Researcher: The target is a DUF4259 domain-containing protein from Actinomycetes.

Target sequence: MGTWDTGHFDNDAAVDFSADLDEVTVERRTEIVRAALLRAVGGDGGDGGDATGGPLDGEVGAAAVAAAALVAAQCPGGPPVESVYGPEEPLPRLPEELRELALLALDRVSLAGSEVRDRWVKADGENGAWHHGMAELRAALTAAITGPGGSD

Starting binder: PPLPRRTIIERPHRRRGRRYTIRVAAERDGGRWYLRAELYDARGRLILAERAPVDVRSEREILELADRLYKQARRGSPRTIAELLALQ

Computed backbone of the complex, before any changes:
């Protein structure tokens, strides 16, 4: 899989994922986003990793990060997707339950044994720009799920 | 004698269902910027190479054009690189 920078769409898997979104009607885009997240969490038993902590395929992980970035961009205060490599067609309003699914997917991609994570750790260590981008997505999703309110 | 070719971006890619390598490069030659696209077959043989001059103000602009060309080349069937370059 080609990768040229640390951004969430700076790889061939994310470019292909964006193309899949652009090639269907708007009503079908939510399913594509959900499926990318589920593959990373292990919903179909493929290379998504399971309770045993098996390896996560780099293309699956990279597509899941791209999907999570799209979910986060719809969250209040979430970082926008401004990459040339992002989808060109609009997304419908994504169901709010995808926020928790996106967090689960990001957690899985962030574990040792995730090919995307392990390649970036080898290149930049555990606190490089890729990890900062992952943390930014997690913060936006977490804030959206828990809300800005405090306790009484 | 011609100025040395400069290559800024190369992103090889295998197209779905067919194996190609696509490289997109920004080159500076004779004081002008060019976008170059190359298509290689499964054996690594160059099938097609085209370049077109582009009128840009900065290196940042040529890099953005190269990214758009690569995106279009990755999404489409390999037809003519000249058609892809004309869209830039």
């Amino acid at each position: 899989m080609g990768t040229w920078d640390t951004g969430h769409f700076d790889n061939d898997a994310a470019v292909d994922f964006s193309a899949d979104l652009d090639e269907v009607t708007v009503e079908r885009r939510t399913e594509i986003v959900r499926a990318a997240l589920l593959r990373a969490v292990g919903g179909d038993g493929g290379d998504g990793g399971d309770a045993t902590g098996g390896p996560l395929d780099g293309e699956v992980g990279a597509a899941a990060v791209a999907a999570a970035a799209l979910v986060a961009a719809q969250c209040p205060g979430g970082p926008p997707v401004e990459s040339v490599y992002g989808p060109e067609e609009p997304l419908p309003r994504l169901p709010e339950e995808l926020r928790e699914l996106a967090l689960l997917a990001l957690d899985r991609v962030s574990l040792a044994g995730s090919e995307v994570r392990d390649r970036w750790v080898k290149a930049d260590g555990e606190n490089g720009a890729w990890h900062h981008g992952m943390a930014e997505l997690r913060a936006a999703l977490t804030a959206a799920i828990t809300g800005p309110g405090g306790s009484d | 004698p011609p100025l040395p070719r400069r290559t800024i971006i190369e992103r090889p890619h295998r197209r779905r269902g067919r194996r190609y390598t696509i490289r997109v490069a920004a080159e500076r030659d004779g004081g002008r910027w060019y976008l170059r696209a190359e298509l290689y077959d499964a054996r690594g043989r160059l099938i097609l190479a085209e370049r077109a001059p582009v009128d840009v103000r900065s290196e940042r602009e040529i890099l953005e054009l190269a990214d758009r060309l690569y995106k279009q080349a990755r999404r489409g069937s390999p037809r003519t690189i000249a058609e892809l370059l004309a869209l830039q």

Modeller: All structures and binding outcomes here are computed predictions, not assay measurements.

Researcher: Classify the R68I, Y70W variant as affinity-enhancing, affinity-reducing or neutral.

Modeller: Affinity-reducing, as predicted. Both mutations sit in the binder's first helix. R68 only grazes target V84, but Y70 lies against target W4 and Y85 and hydrogen-bonds to D12. Tryptophan is bulkier and lacks that hydroxyl, which may matter, though the variant cannot be placed reliably.

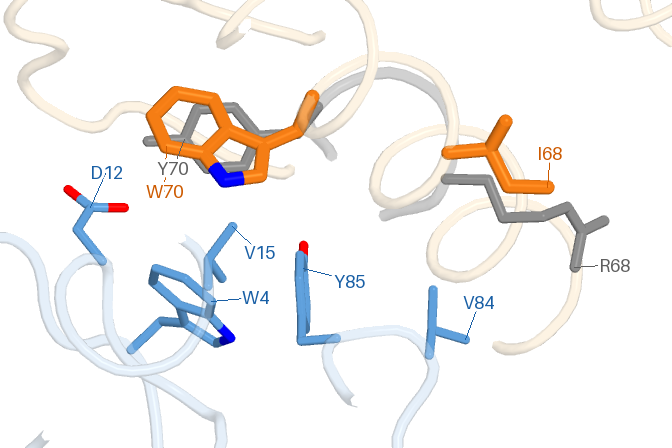
Y70W and R68I overlaid on the earlier pose near W4, D12 and Y85, with old side chains gray, new ones orange and target residues blue. Dashes in these pictures mark polar contacts in a single prediction; the description keeps to bonds found in a majority of the models.

Researcher: What's the verdict on Y70F, K71F and R75L?

Modeller: Unfavourable, with weaker predicted binding. In that helix, K71 forms a salt bridge with target E88, and R75 with D22 and E88. The new pose is uncertain, but hydrophobic replacements cannot pair with these acids, and F70 has no hydroxyl for target D12. The starting design remains the template.

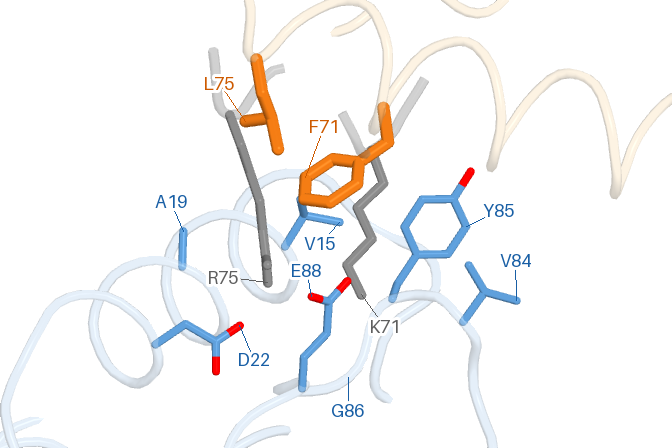
K71F and R75L overlaid on the earlier pose near target A19, D22 and E88.

Researcher: Do D67A and P78I make this a weaker binder?

Modeller: No, a far stronger one in the prediction. Helix residue D67 hydrogen-bonds to target Y85, whereas A67 nestles against V84 and Y85. Loop position 78 stays off the interface. The pose shifts: binder R60 now reaches target V84 and the E82 backbone, and R68 pairs with E88, while Y70 leaves Y85. Removing an acid beside a hydrophobic patch plausibly helps, though neither mutation is tested alone. This becomes the template.

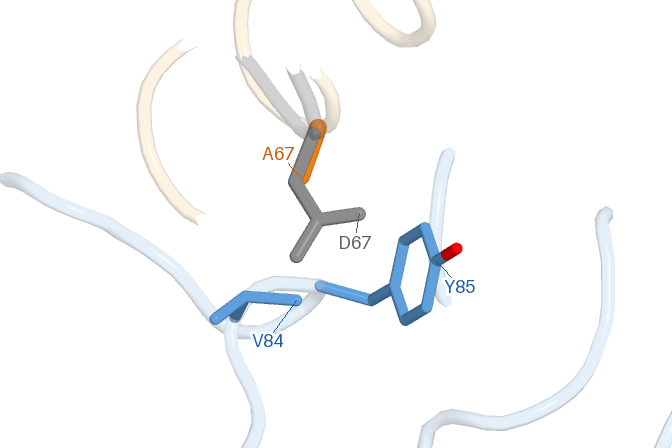
D67A beside target V84 and Y85, with the old binder overlaid on the new pose.

Researcher: How would you classify R60Y, A67Y and R68K?

Modeller: Strongly affinity-reducing, by prediction, with no dependable pose. All lie in the first helix. Tyrosine may crowd target V84 and Y85 where alanine fits, and the arginines that reach target E82 and E88 change too.

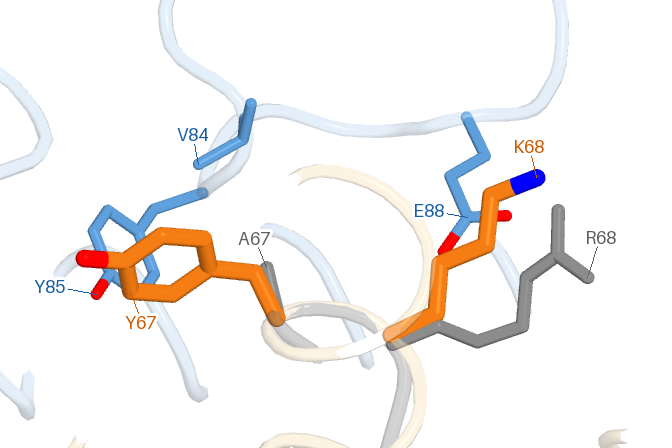
A67Y and R68K overlaid on the earlier pose near target V84, Y85 and E88.

Researcher: And the verdict on R60H with A67L?

Modeller: Very unfavourable for predicted binding, and the placement is uncertain. Leucine suits a hydrophobic patch chemically but may be too large here. Alternatively, the shorter histidine may fall short of the target's E82 backbone.

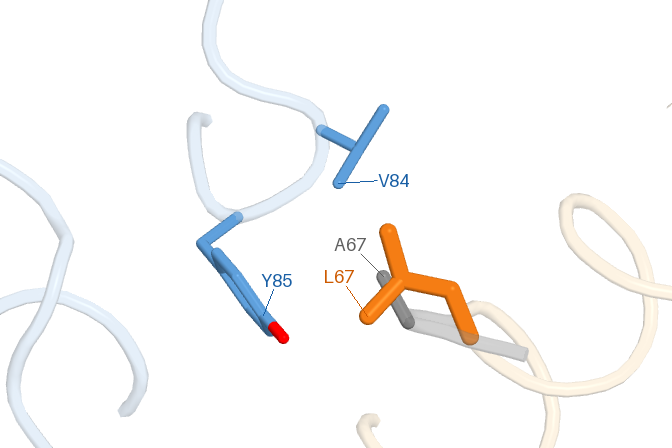
A67L beside target V84 and Y85.

Researcher: Do A26H, Y40L and L69V weaken binding?

Modeller: No, predicted binding strengthens. These positions, in the second strand, third strand and first helix, make no lasting target contact before or after. Binder L63 newly touches target V84, so the effect may be indirect. All three carry into the template.

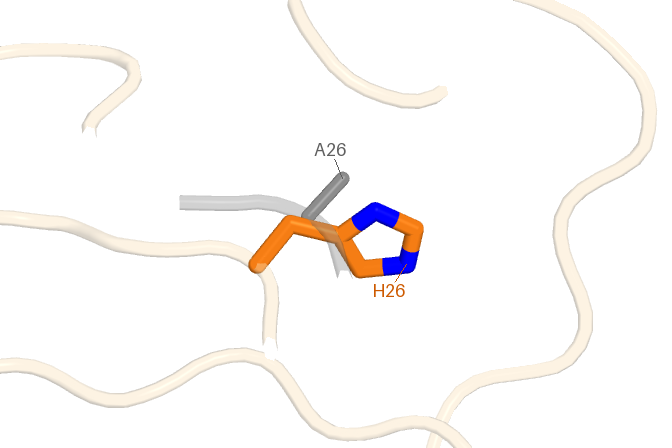
A26H, with no target residue close enough to draw.

Researcher: Classify R60E with L63K.

Modeller: Strongly affinity-reducing in the model. Both helix positions let go of target V84, and the hydrogen bond to the E82 backbone disappears. Binder I9, Y70 and K71 also lose contacts with target Y85, V15 and D22, respectively. An acid near E82 and a charge beside V84 both look poorly matched.

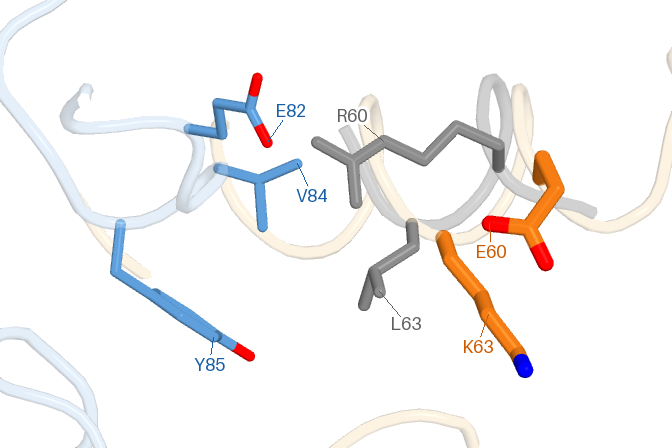
R60E and L63K near target E82, V84 and Y85.

Researcher: What's the verdict on E64I, R68H and K71N?

Modeller: Very unfavourable, with much weaker predicted binding and no reliable pose. Along the template's helix, E64 touches target V84, R68 pairs with E88, and K71 bridges D22 and E88 while hydrogen-bonding to the G86 backbone. Shorter, largely uncharged residues at 68 and 71 probably cannot sustain that network.

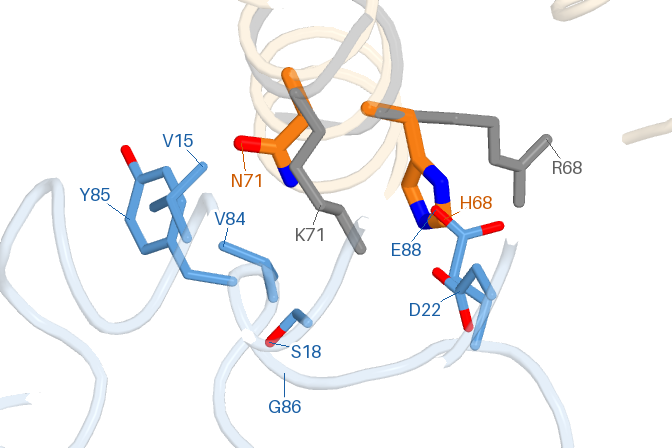
K71N and R68H overlaid on the earlier pose near target D22, G86 and E88.

Researcher: Do K71Q and R75Y make it a weaker binder?

Modeller: Yes, far weaker, as modelled. In the template, R75 rests on target A19, hydrogen-bonds to the D16 backbone and pairs with D20 and E23. Glutamine and tyrosine can donate hydrogen bonds, but neither supplies the positive charge these acidic surroundings seem to favor. The variant's pose is unresolved.

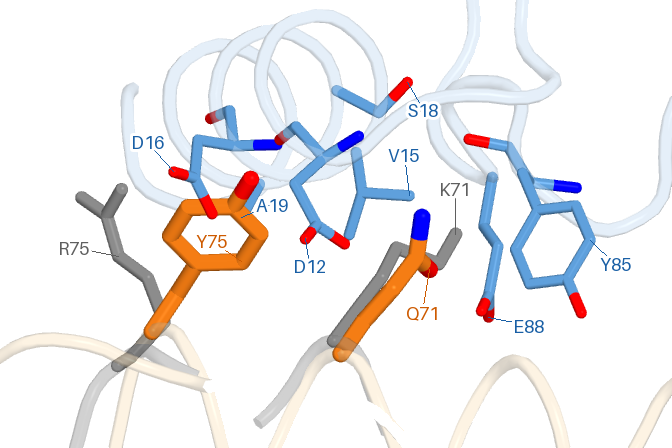
K71Q and R75Y overlaid on the earlier pose near target D16, A19 and E88.

Researcher: How do you classify R60K with R68K?

Modeller: Predicted to be affinity-reducing, although charge is conserved. K68 keeps the salt bridge to target E88, but K60 loses both V84 and the E82 backbone. That suggests position 60 depends on arginine's reach and broad hydrogen-bonding head, though the mutations come together.

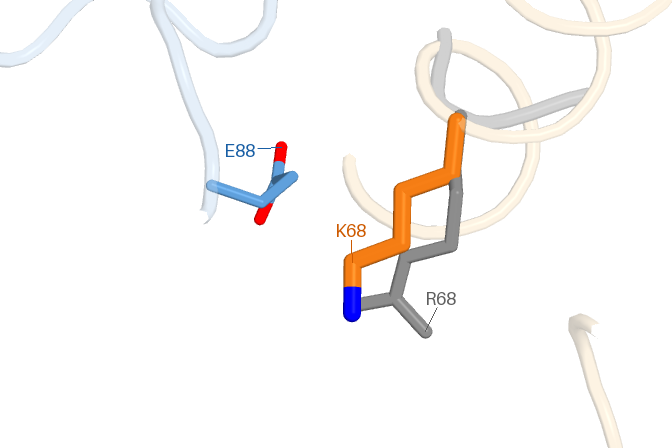
R68K beside target E88.

Researcher: Your verdict on R68K with R75Q?

Modeller: Unfavourable: modelled binding weakens. Q75 touches target A19 and E23 but loses the D20 and E23 salt bridges and the D16 backbone bond. K68 now touches target E88 without a salt bridge, and K71 loses its pairing with D22. Contact alone apparently cannot replace charge pairing.

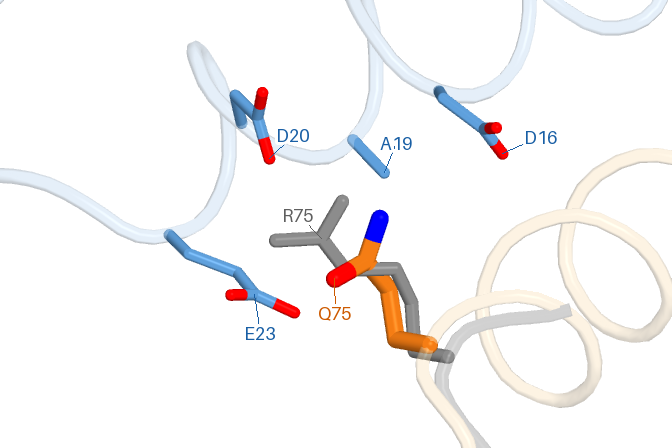
R75Q near target D16, A19, D20 and E23.

Researcher: Do A67K and R68A weaken binding?

Modeller: Yes, greatly, according to the prediction, which finds no trustworthy pose. Lysine brings length and charge to the spot against target V84 and Y85, while alanine at 68 cannot pair with E88. Either could be responsible.

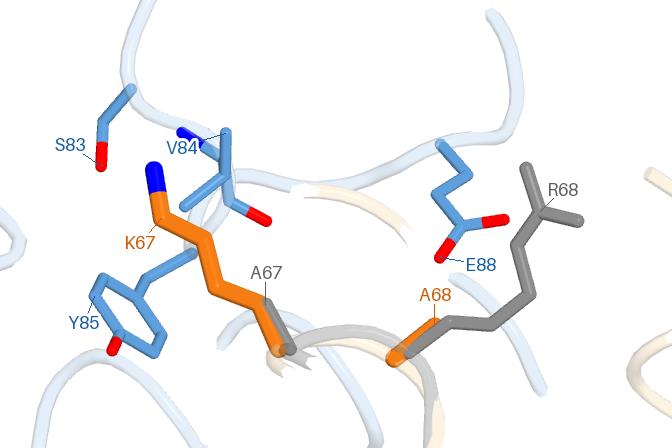
A67K and R68A overlaid on the earlier pose near target V84, Y85 and E88.

Researcher: Classify K71G, R74I and R75K.

Modeller: Strongly affinity-reducing, as computed, with the pose in doubt. Template R74 pairs with target D12 and D16, which isoleucine cannot do. Glycine removes the side chain bridging D22 and E88 and may loosen the helix. Keeping a charge at 75 does not compensate.

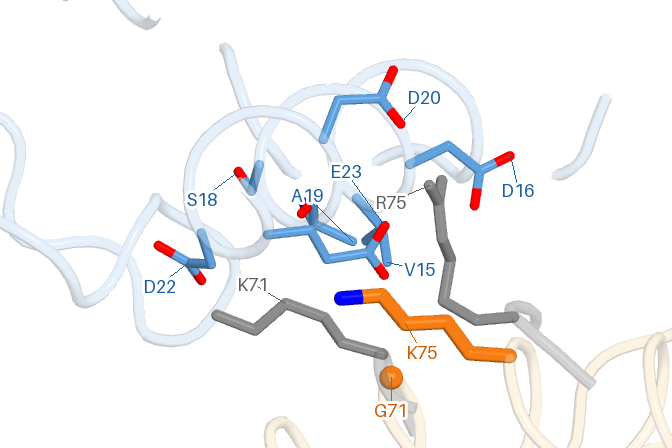
R75K and K71G overlaid on the earlier pose near target D16, D20, D22 and E23.

Researcher: What's the verdict on E64K, Q72H and S77G?

Modeller: Favourable: predicted binding improves. K64 touches target V84 just as E64 does, and binder R75 gains packing against E23. Helix position 72 and loop position 77 stay clear of the target. Reversing the charge at 64 may suit this acidic surface, though its share is unknown. This is the new template.

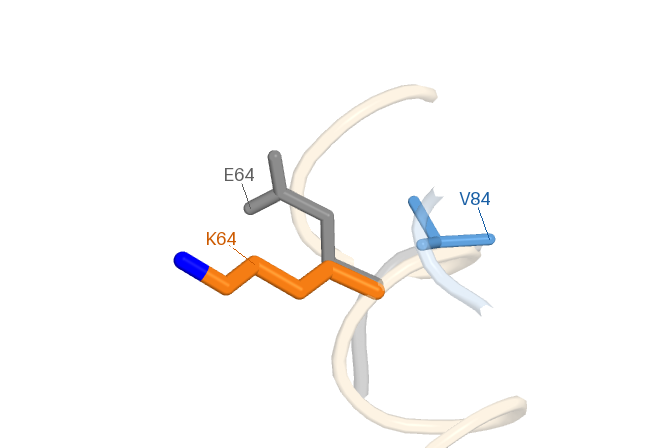
E64K beside target V84.

Researcher: Do H13Y, R16D and L48A make it weaker?

Modeller: No, predicted binding is about unchanged. These positions, in the first strand, a loop and the fourth strand, hold no persistent target contact in either design. Binder K71 loses its salt bridge to target E88 at no evident cost. The template stays.

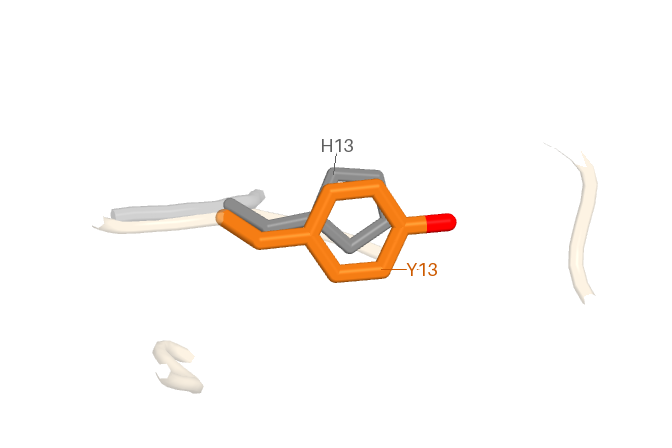
H13Y, with no target residue near enough to show.

Researcher: How would you classify D29E, W33H and L84F?

Modeller: Affinity-reducing in the prediction. The binder's second strand, third strand and second helix carry these positions, all off the interface before and after. R75 loses its packing against target E23, but the contacts do not really explain the decline.

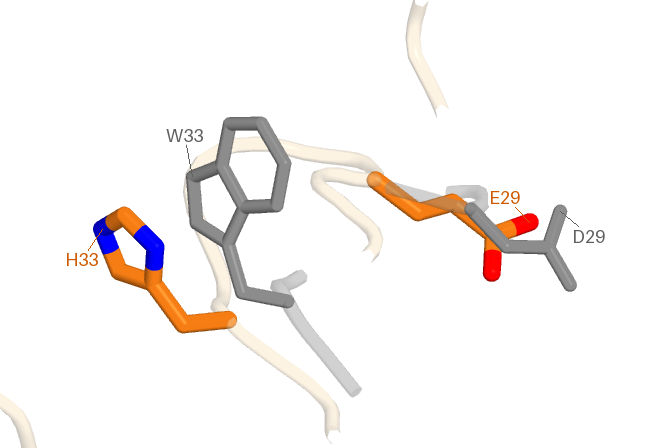
D29E and W33H, with no target residue in drawing range.

Researcher: And the verdict on P4R, I8L and L87A?

Modeller: Neutral, with predicted binding about the same. These loop, first-strand and second-helix positions do not engage the target in either design. Binder K64 and R75 lose packing against target V84 and E23, which suggests those contacts are dispensable. The template is kept.

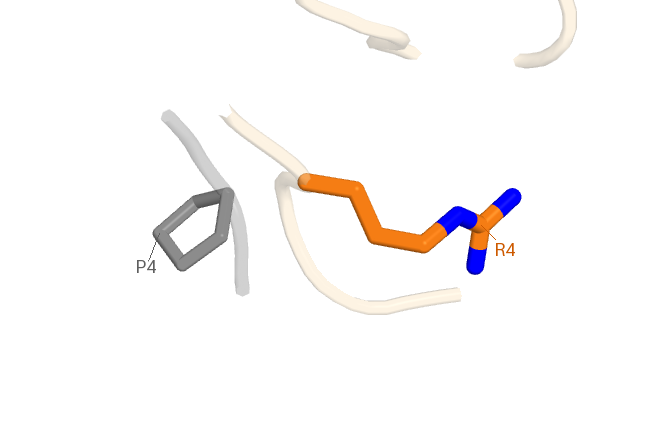
P4R, with no target residue close enough to draw.

Researcher: Which design is best overall?

Modeller: The one carrying A26H, Y40L, E64K, D67A, L69V, Q72H, S77G and P78I. It has a confidently modelled interface and is predicted to bind far better than the start.

Its sequence: PPLPRRTIIERPHRRRGRRYTIRVAHERDGGRWYLRAELLDARGRLILAERAPVDVRSEREILKLAARVYKHARRGGIRTIAELLALQ

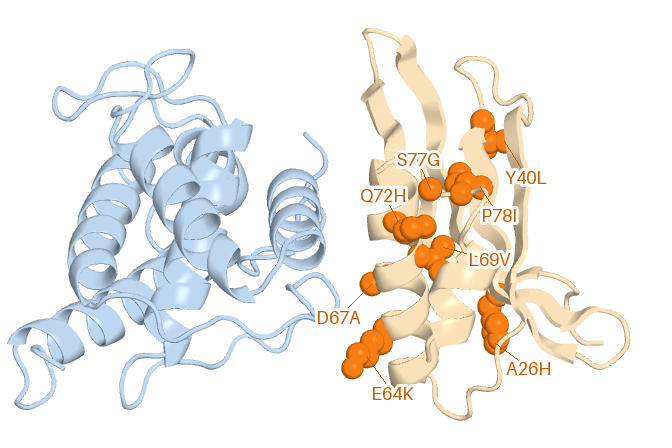
The final complex, with the target pale blue, the binder pale orange and side chains that differ from the start as orange spheres.

Researcher: What does this target want from a binder?

Modeller: The predictions favor a helix offering long, positively charged side chains to the target's acids: R68 for E88, K71 for D22 and E88, R74 for D12 and D16, and R75 for D20 and E23. Arginine at 60 suits the target's E82 backbone.

Against target V84 and Y85, they favor a small, nonpolar A67, with L63 and K64 also touching V84. Binder Y70 hydrogen-bonds to target D12 and rests on V15. From the first strand, I9 meets target Y85, while R11 lies against G2 and W4 and pairs with D12.

They argue against bulk or charge at 67, charge at 63, replacing R60, and neutralizing 68, 71, 74 or 75. Every variant combines mutations, so these individual preferences remain inferences.